The target is GDP-mannose pyrophosphatase, an enzyme that hydrolyses a nucleotide sugar. The site spans one face of a helix and the neighbouring strand and loops, where a hydrophobic patch lies beside several acidic side chains. The binder is a three-helix minibinder of 77 residues. All structures and binding effects here are computed, and none was measured experimentally.

Target sequence: MNANTKAPVVTTLLSTRFFDVIDVNDGTRPEGQGYKIIREPRPVNGVVVVPVLPDGRLVLASLMRRAIGQMSIEFPRGKIDDDETPAEAAVRELLEETGMVALQTIEIGKLHSNTSLLSSAVSVCIVEVSGDVSGETDGEVDKIMIKTRQDVQHMILRGEITDGHTLSALTLLSCHEDT

Starting binder: SNLGKVSPEQLKAIFGFIAYLYNLIAAEGDEEKERQFIAAAEEKLIRFFLDDDPEKQMTLHELLKELFEAYRKIAHQ

From the binder's first helix, F17 rests on target V91 and V101, while Y20 lies along V91 and A102 to Q104 and hydrogen-bonds to T105. From its third helix, H61, L64 and K65 gather around target L95, and F68 covers E88, V91 and R92. Binder Y71 and H76 both hydrogen-bond to target E88, and binder R72 forms a salt bridge with target E84.

The first candidate combines F68→V and Y71→F, and predicted affinity falls sharply. No reliable pose emerges, so any explanation rests on the old contacts. Valine is probably too short to cover target E88, V91 and R92 as the ring does, and phenylalanine at 71 lacks the hydroxyl that bonds to E88.

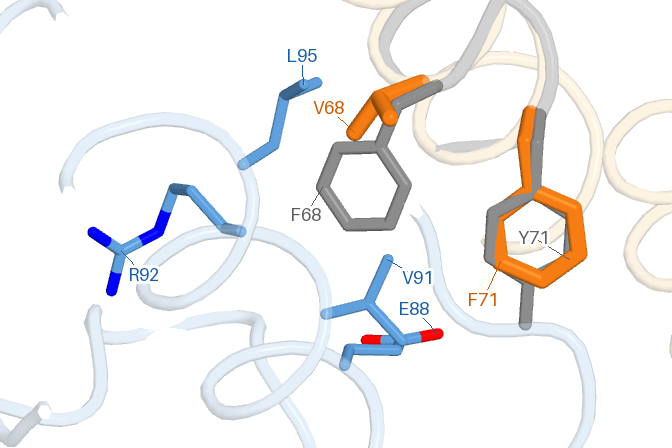
F68→V and Y71→F are overlaid on the earlier pose, with old side chains in gray, new ones in orange and target E88, V91, R92 and L95 in blue. Each close-up shows one of several predicted models, with close polar atoms joined by dashes; only those that persist from model to model count as bonds in the text.

Pairing L21→Q with F68→Y makes the modelled interaction much weaker, again without a dependable pose. Tyrosine keeps the ring at 68, but its hydroxyl may be hard to accommodate near target V91. Binder L21 has no lasting target contact, though a polar residue there could disturb the binder's own packing.

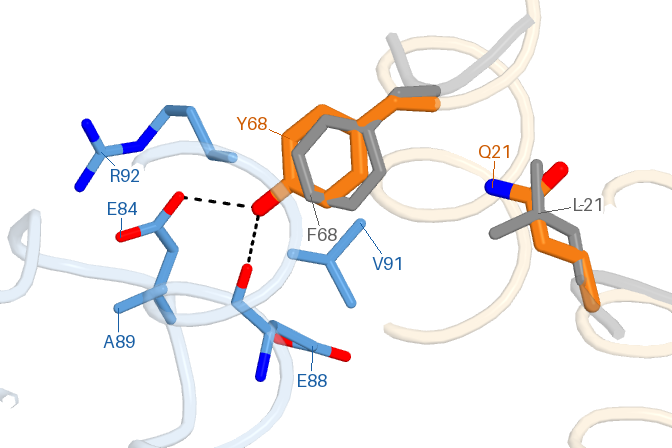
F68→Y and L21→Q are shown with target E84, E88, A89, V91 and R92.

With F17→Y, L24→Q, E42→R and H61→F, predicted affinity is essentially unchanged. Binder Y17 still meets target V91 and V101, and positions 24 and 42 stay off the interface. F61 gives up the histidine's hydrogen bonds to target S134 and D138 but keeps L95 and adds E96 and T137, while binder K65 loses its salt bridge to D138. New packing may roughly offset the lost polar contacts. The starting design remains the best design so far.

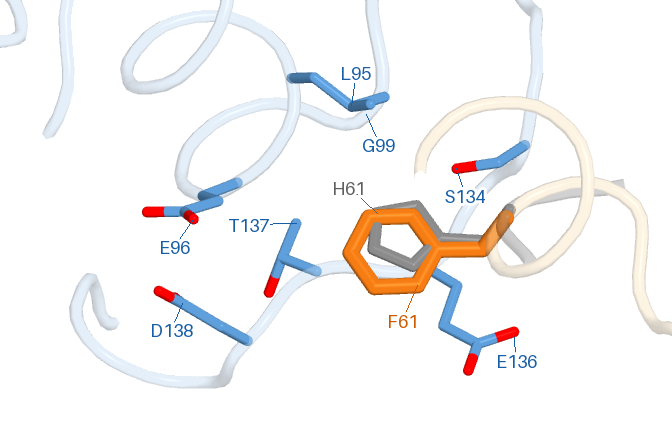
H61→F is shown among target L95, E96, S134, E136, T137 and D138.

The combination of Q10→V, F17→L, F68→W and R72→Y is predicted to diminish binding greatly, and the binder cannot be placed with confidence. Valine cannot make Q10's hydrogen bond to the backbone of target V133, nor can tyrosine make R72's salt bridge to target E84. Both phenylalanines over target V91 also change size, so there are several plausible causes.

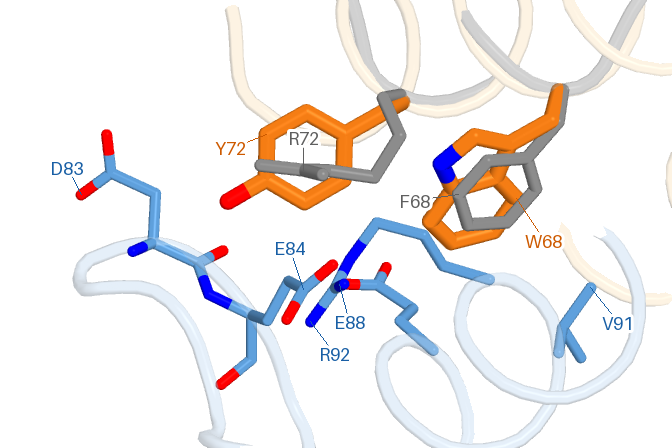
F68→W and R72→Y are overlaid on the earlier pose beside target D83, E84, E88, V91 and R92.

Next come F68→S and Y71→R, for which predicted affinity falls steeply and the pose is uncertain. Arginine could in principle pair with target E88, but small, polar serine would leave V91 and the aliphatic stems of E88 and R92 uncovered. Removing both rings probably costs too much packing.

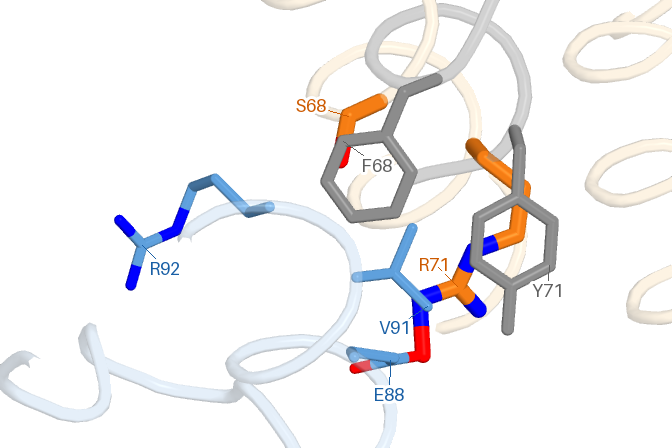
F68→S and Y71→R appear with target E88, V91 and R92.

When H61→S accompanies Y71→H, the modelled interaction gets far weaker. There is no settled pose, even with F68 intact. Both replacements are shorter, so serine may fail to reach target L95 and the loop from S134 to D138, and histidine may fall short of E88.

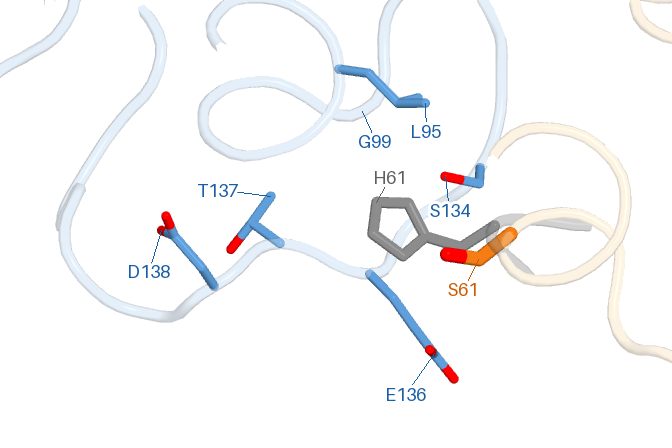
H61→S is drawn with target L95, G99, S134, E136, T137 and D138.

Together, R72→M and A75→K are predicted to boost binding. Binder R72 pairs with target E84 but also sits near the positive R92. Methionine gives up the salt bridge, removes that likely repulsion and lies against target D83, E84 and E88. Lysine at 75 forms a salt bridge with E88, where alanine had no steady contact, although binder H61 loses its packing against target D138. Moving the positive charge about one helical turn seems to suit the site, but neither mutation is tested alone. This becomes the best design so far.

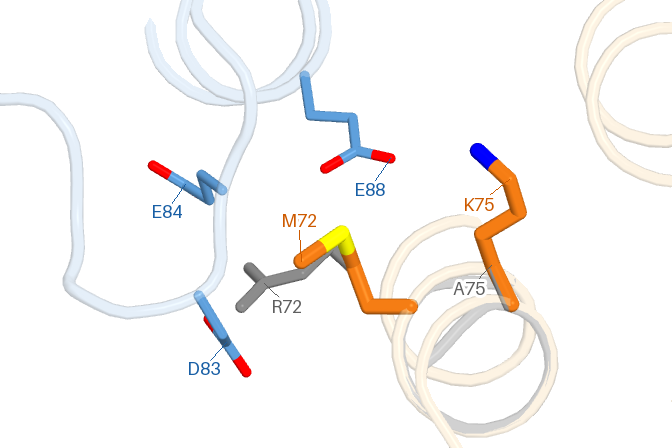
R72→M and A75→K are shown with target D83, E84 and E88.

On that background, G16→I with L60→F makes predicted affinity fall a long way, leaving no trustworthy pose. Binder G16 only grazes target L103, and L60 lies against V133 and S134. Both mutations add bulk, which may hold the helices off the surface.

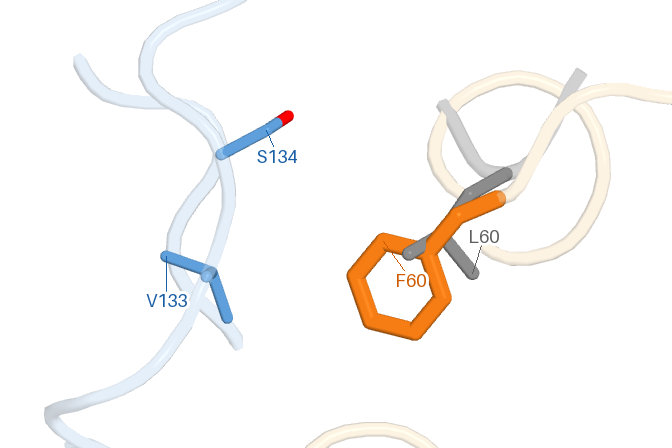
L60→F is shown beside target V133 and S134.

A candidate carrying F17→W, L50→F, H61→F and M72→R has a much weaker modelled interaction. Some contacts actually grow: W17 reaches target L95 and A102 as well as both valines, and binder T59 gains a hydrogen bond to target E136. Position 50 stays off the interface. However, F61 loses the hydrogen bonds to target S134 and D138, and R72, now paired with target D81, is again close to R92. Since H61→F appeared earlier in a neutral candidate, the returning arginine and the bulky tryptophan are likelier suspects.

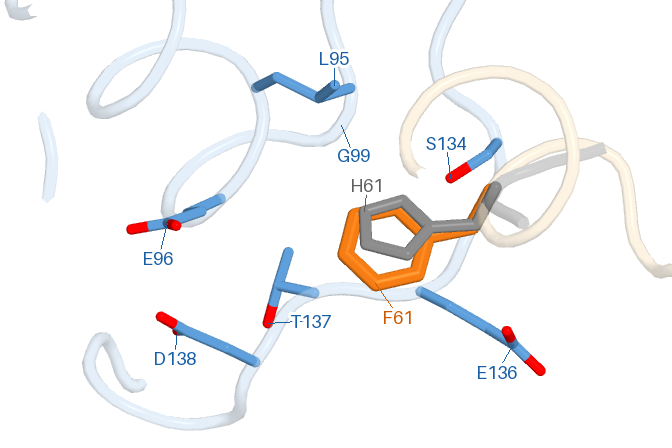
H61→F appears with target L95, E96, G99, S134, E136, T137 and D138.

Combining L60→W and F68→I is predicted to diminish binding severely, and the complex has no reliable geometry. Tryptophan may crowd target V133 and S134, while branched isoleucine cannot offer a flat face to E88, V91 and R92.

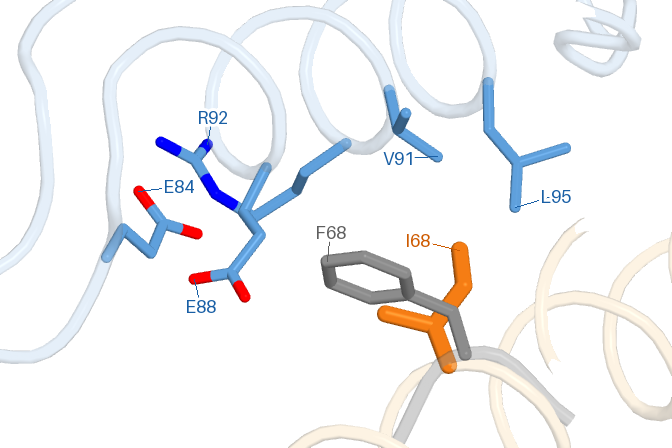
F68→I is overlaid on the earlier pose with target E84, E88, V91, R92 and L95.

With E28→Q, E34→Q, P54→E and K73→E, predicted affinity rises. None of these binder positions touches the target steadily before or after, and at the interface H61 merely trades packing against target S134 for T137. The contacts do not explain the gain. All four mutations are carried forward in the best design so far.

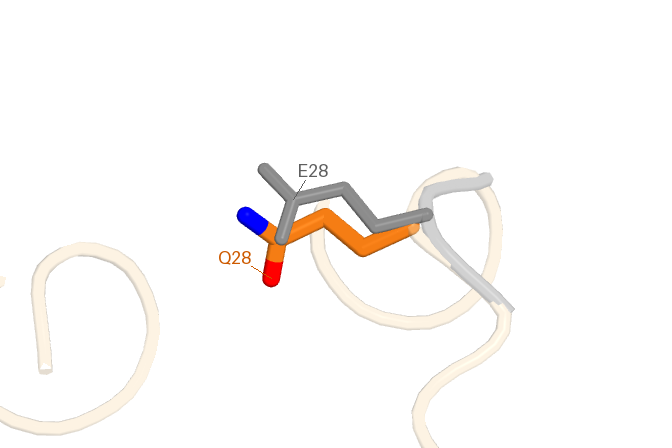
E28→Q is shown with no target residue near enough to draw.

Introducing E9→Q and F17→E makes the modelled interaction far weaker, with no convincing pose. Neutralising binder E9 ought to ease its repulsion from target D132. Glutamate at 17, however, would put a charge against target V91 and V101, and the cost of burying it is the more likely cause.

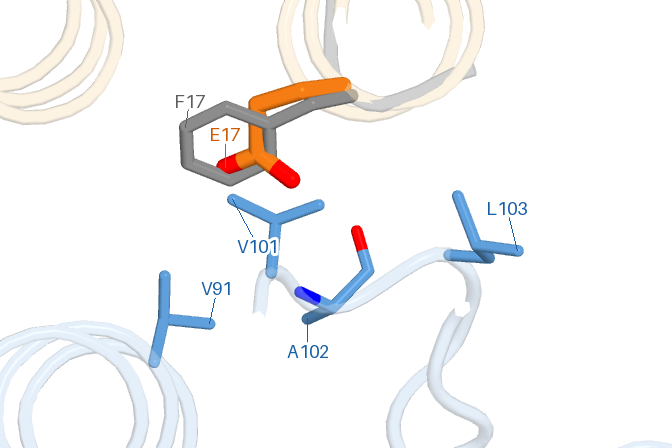
F17→E is overlaid on the earlier pose near target V91, V101, A102 and L103.

For A13→L with F17→Y, predicted affinity falls. Binder A13 only brushes target V101, L103 and S130, whereas leucine presses against V101, D132 and V133. Y17 keeps the phenylalanine's contacts, as it did in the neutral candidate. That suggests leucine is too large for position 13, despite touching more of the target.

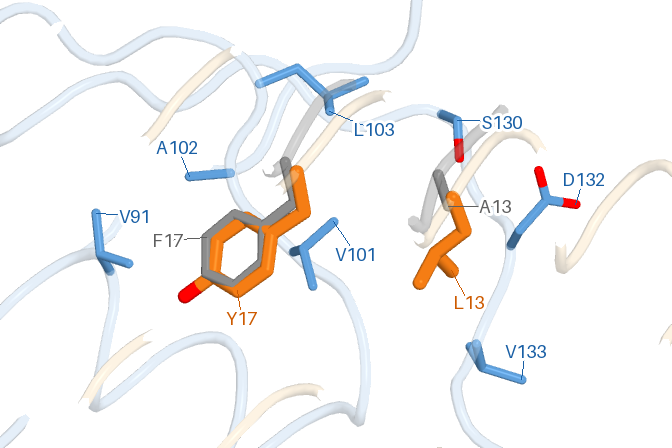
A13→L and F17→Y are drawn with target V91, V101, L103, S130, D132 and V133.

The pair Q10→H and F68→I is predicted to diminish binding strongly. H10 turns a glancing contact into packing against target D132 and V133, with a hydrogen bond to the V133 backbone. I68 keeps target V91 and gains L95 but lets go of E88 and R92. This supports the idea that phenylalanine matters because it spans the face of the target helix.

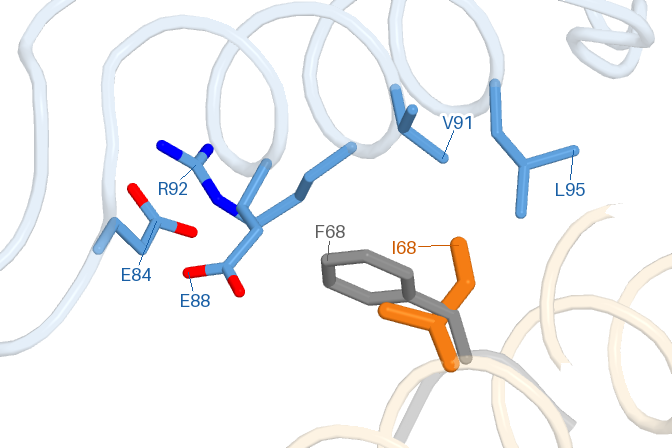
F68→I is shown against target E84, E88, V91, R92 and L95.

After K65→Y and Y71→K, the modelled interaction gets much weaker. Y65 exchanges a salt bridge with target D138 for packing against R92 and E96 and a hydrogen bond to E96, while keeping L95. K71 forms a salt bridge with target E88 but loses the ring's packing, and binder H61 loses hydrogen bonds to target E136 and D138. A flexible charge may be a poor substitute for Y71, though position 65 could equally be responsible.

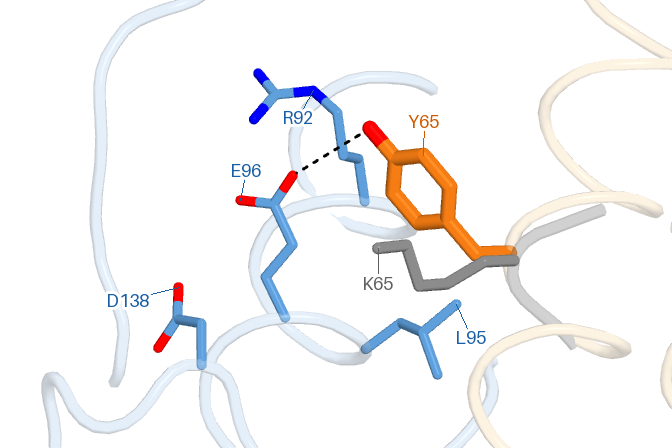
K65→Y appears with target R92, L95, E96 and D138.

Adding L24→Q and E31→P makes the modelled interaction stronger. Neither position has a steady target contact, and binder H61 actually loses its hydrogen bond to the backbone of target E136 and its packing against T137, so the contacts offer no explanation. Proline might steady the start of the second helix, but that is conjecture. Both mutations are kept.

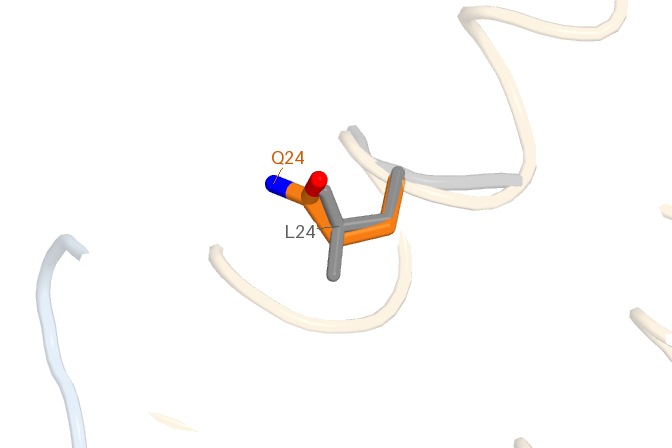
L24→Q is shown without target residues, as none lies close enough.

That candidate is the best overall, with predicted affinity far above that of the start and a confidently modelled interface. It carries L24→Q, E28→Q, E31→P, E34→Q, P54→E, R72→M, K73→E and A75→K.

Final binder: SNLGKVSPEQLKAIFGFIAYLYNQIAAQGDPEKQRQFIAAAEEKLIRFFLDDDEEKQMTLHELLKELFEAYMEIKHQ

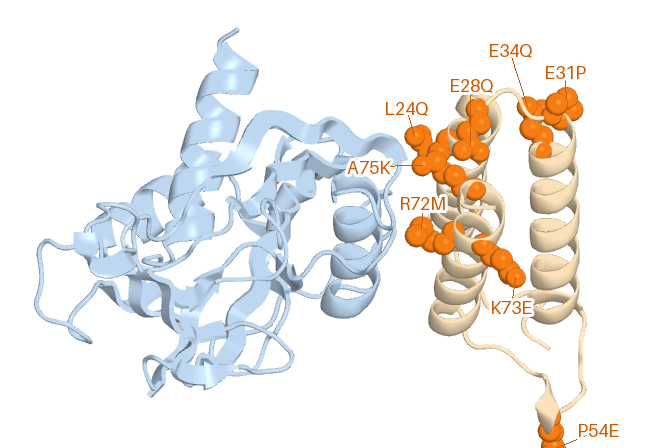
The whole final complex shows the target in pale blue and the binder in pale orange, with side chains that differ from the start as orange spheres.

The predictions favor a binder that covers target V91, L95 and V101 with well-fitted hydrophobic side chains, here F17, L64 and F68. Binder H61 and K65 flank L95, and Y20 extends along the target strand to hydrogen-bond with T105. Phenylalanine is preferred at 68: every candidate replacing it has far lower predicted affinity, although each also carries other mutations. Position 17 appears to suit phenylalanine and tolerate tyrosine. At the acidic end of the site, the favored arrangement surrounds target E88 with hydrogen bonds from Y71 and H76 and a positive charge from K75, with neutral, flexible methionine at 72.

The same predictions argue against a charge facing the target's valines, arginine at 72 near target R92, loss of the tyrosine at 71, and extra bulk at binder positions 13, 16 and 60. Added contacts alone do not reliably raise predicted affinity. The favored designs keep the aromatic core of the interface, place charge carefully at its edge and vary positions away from the target.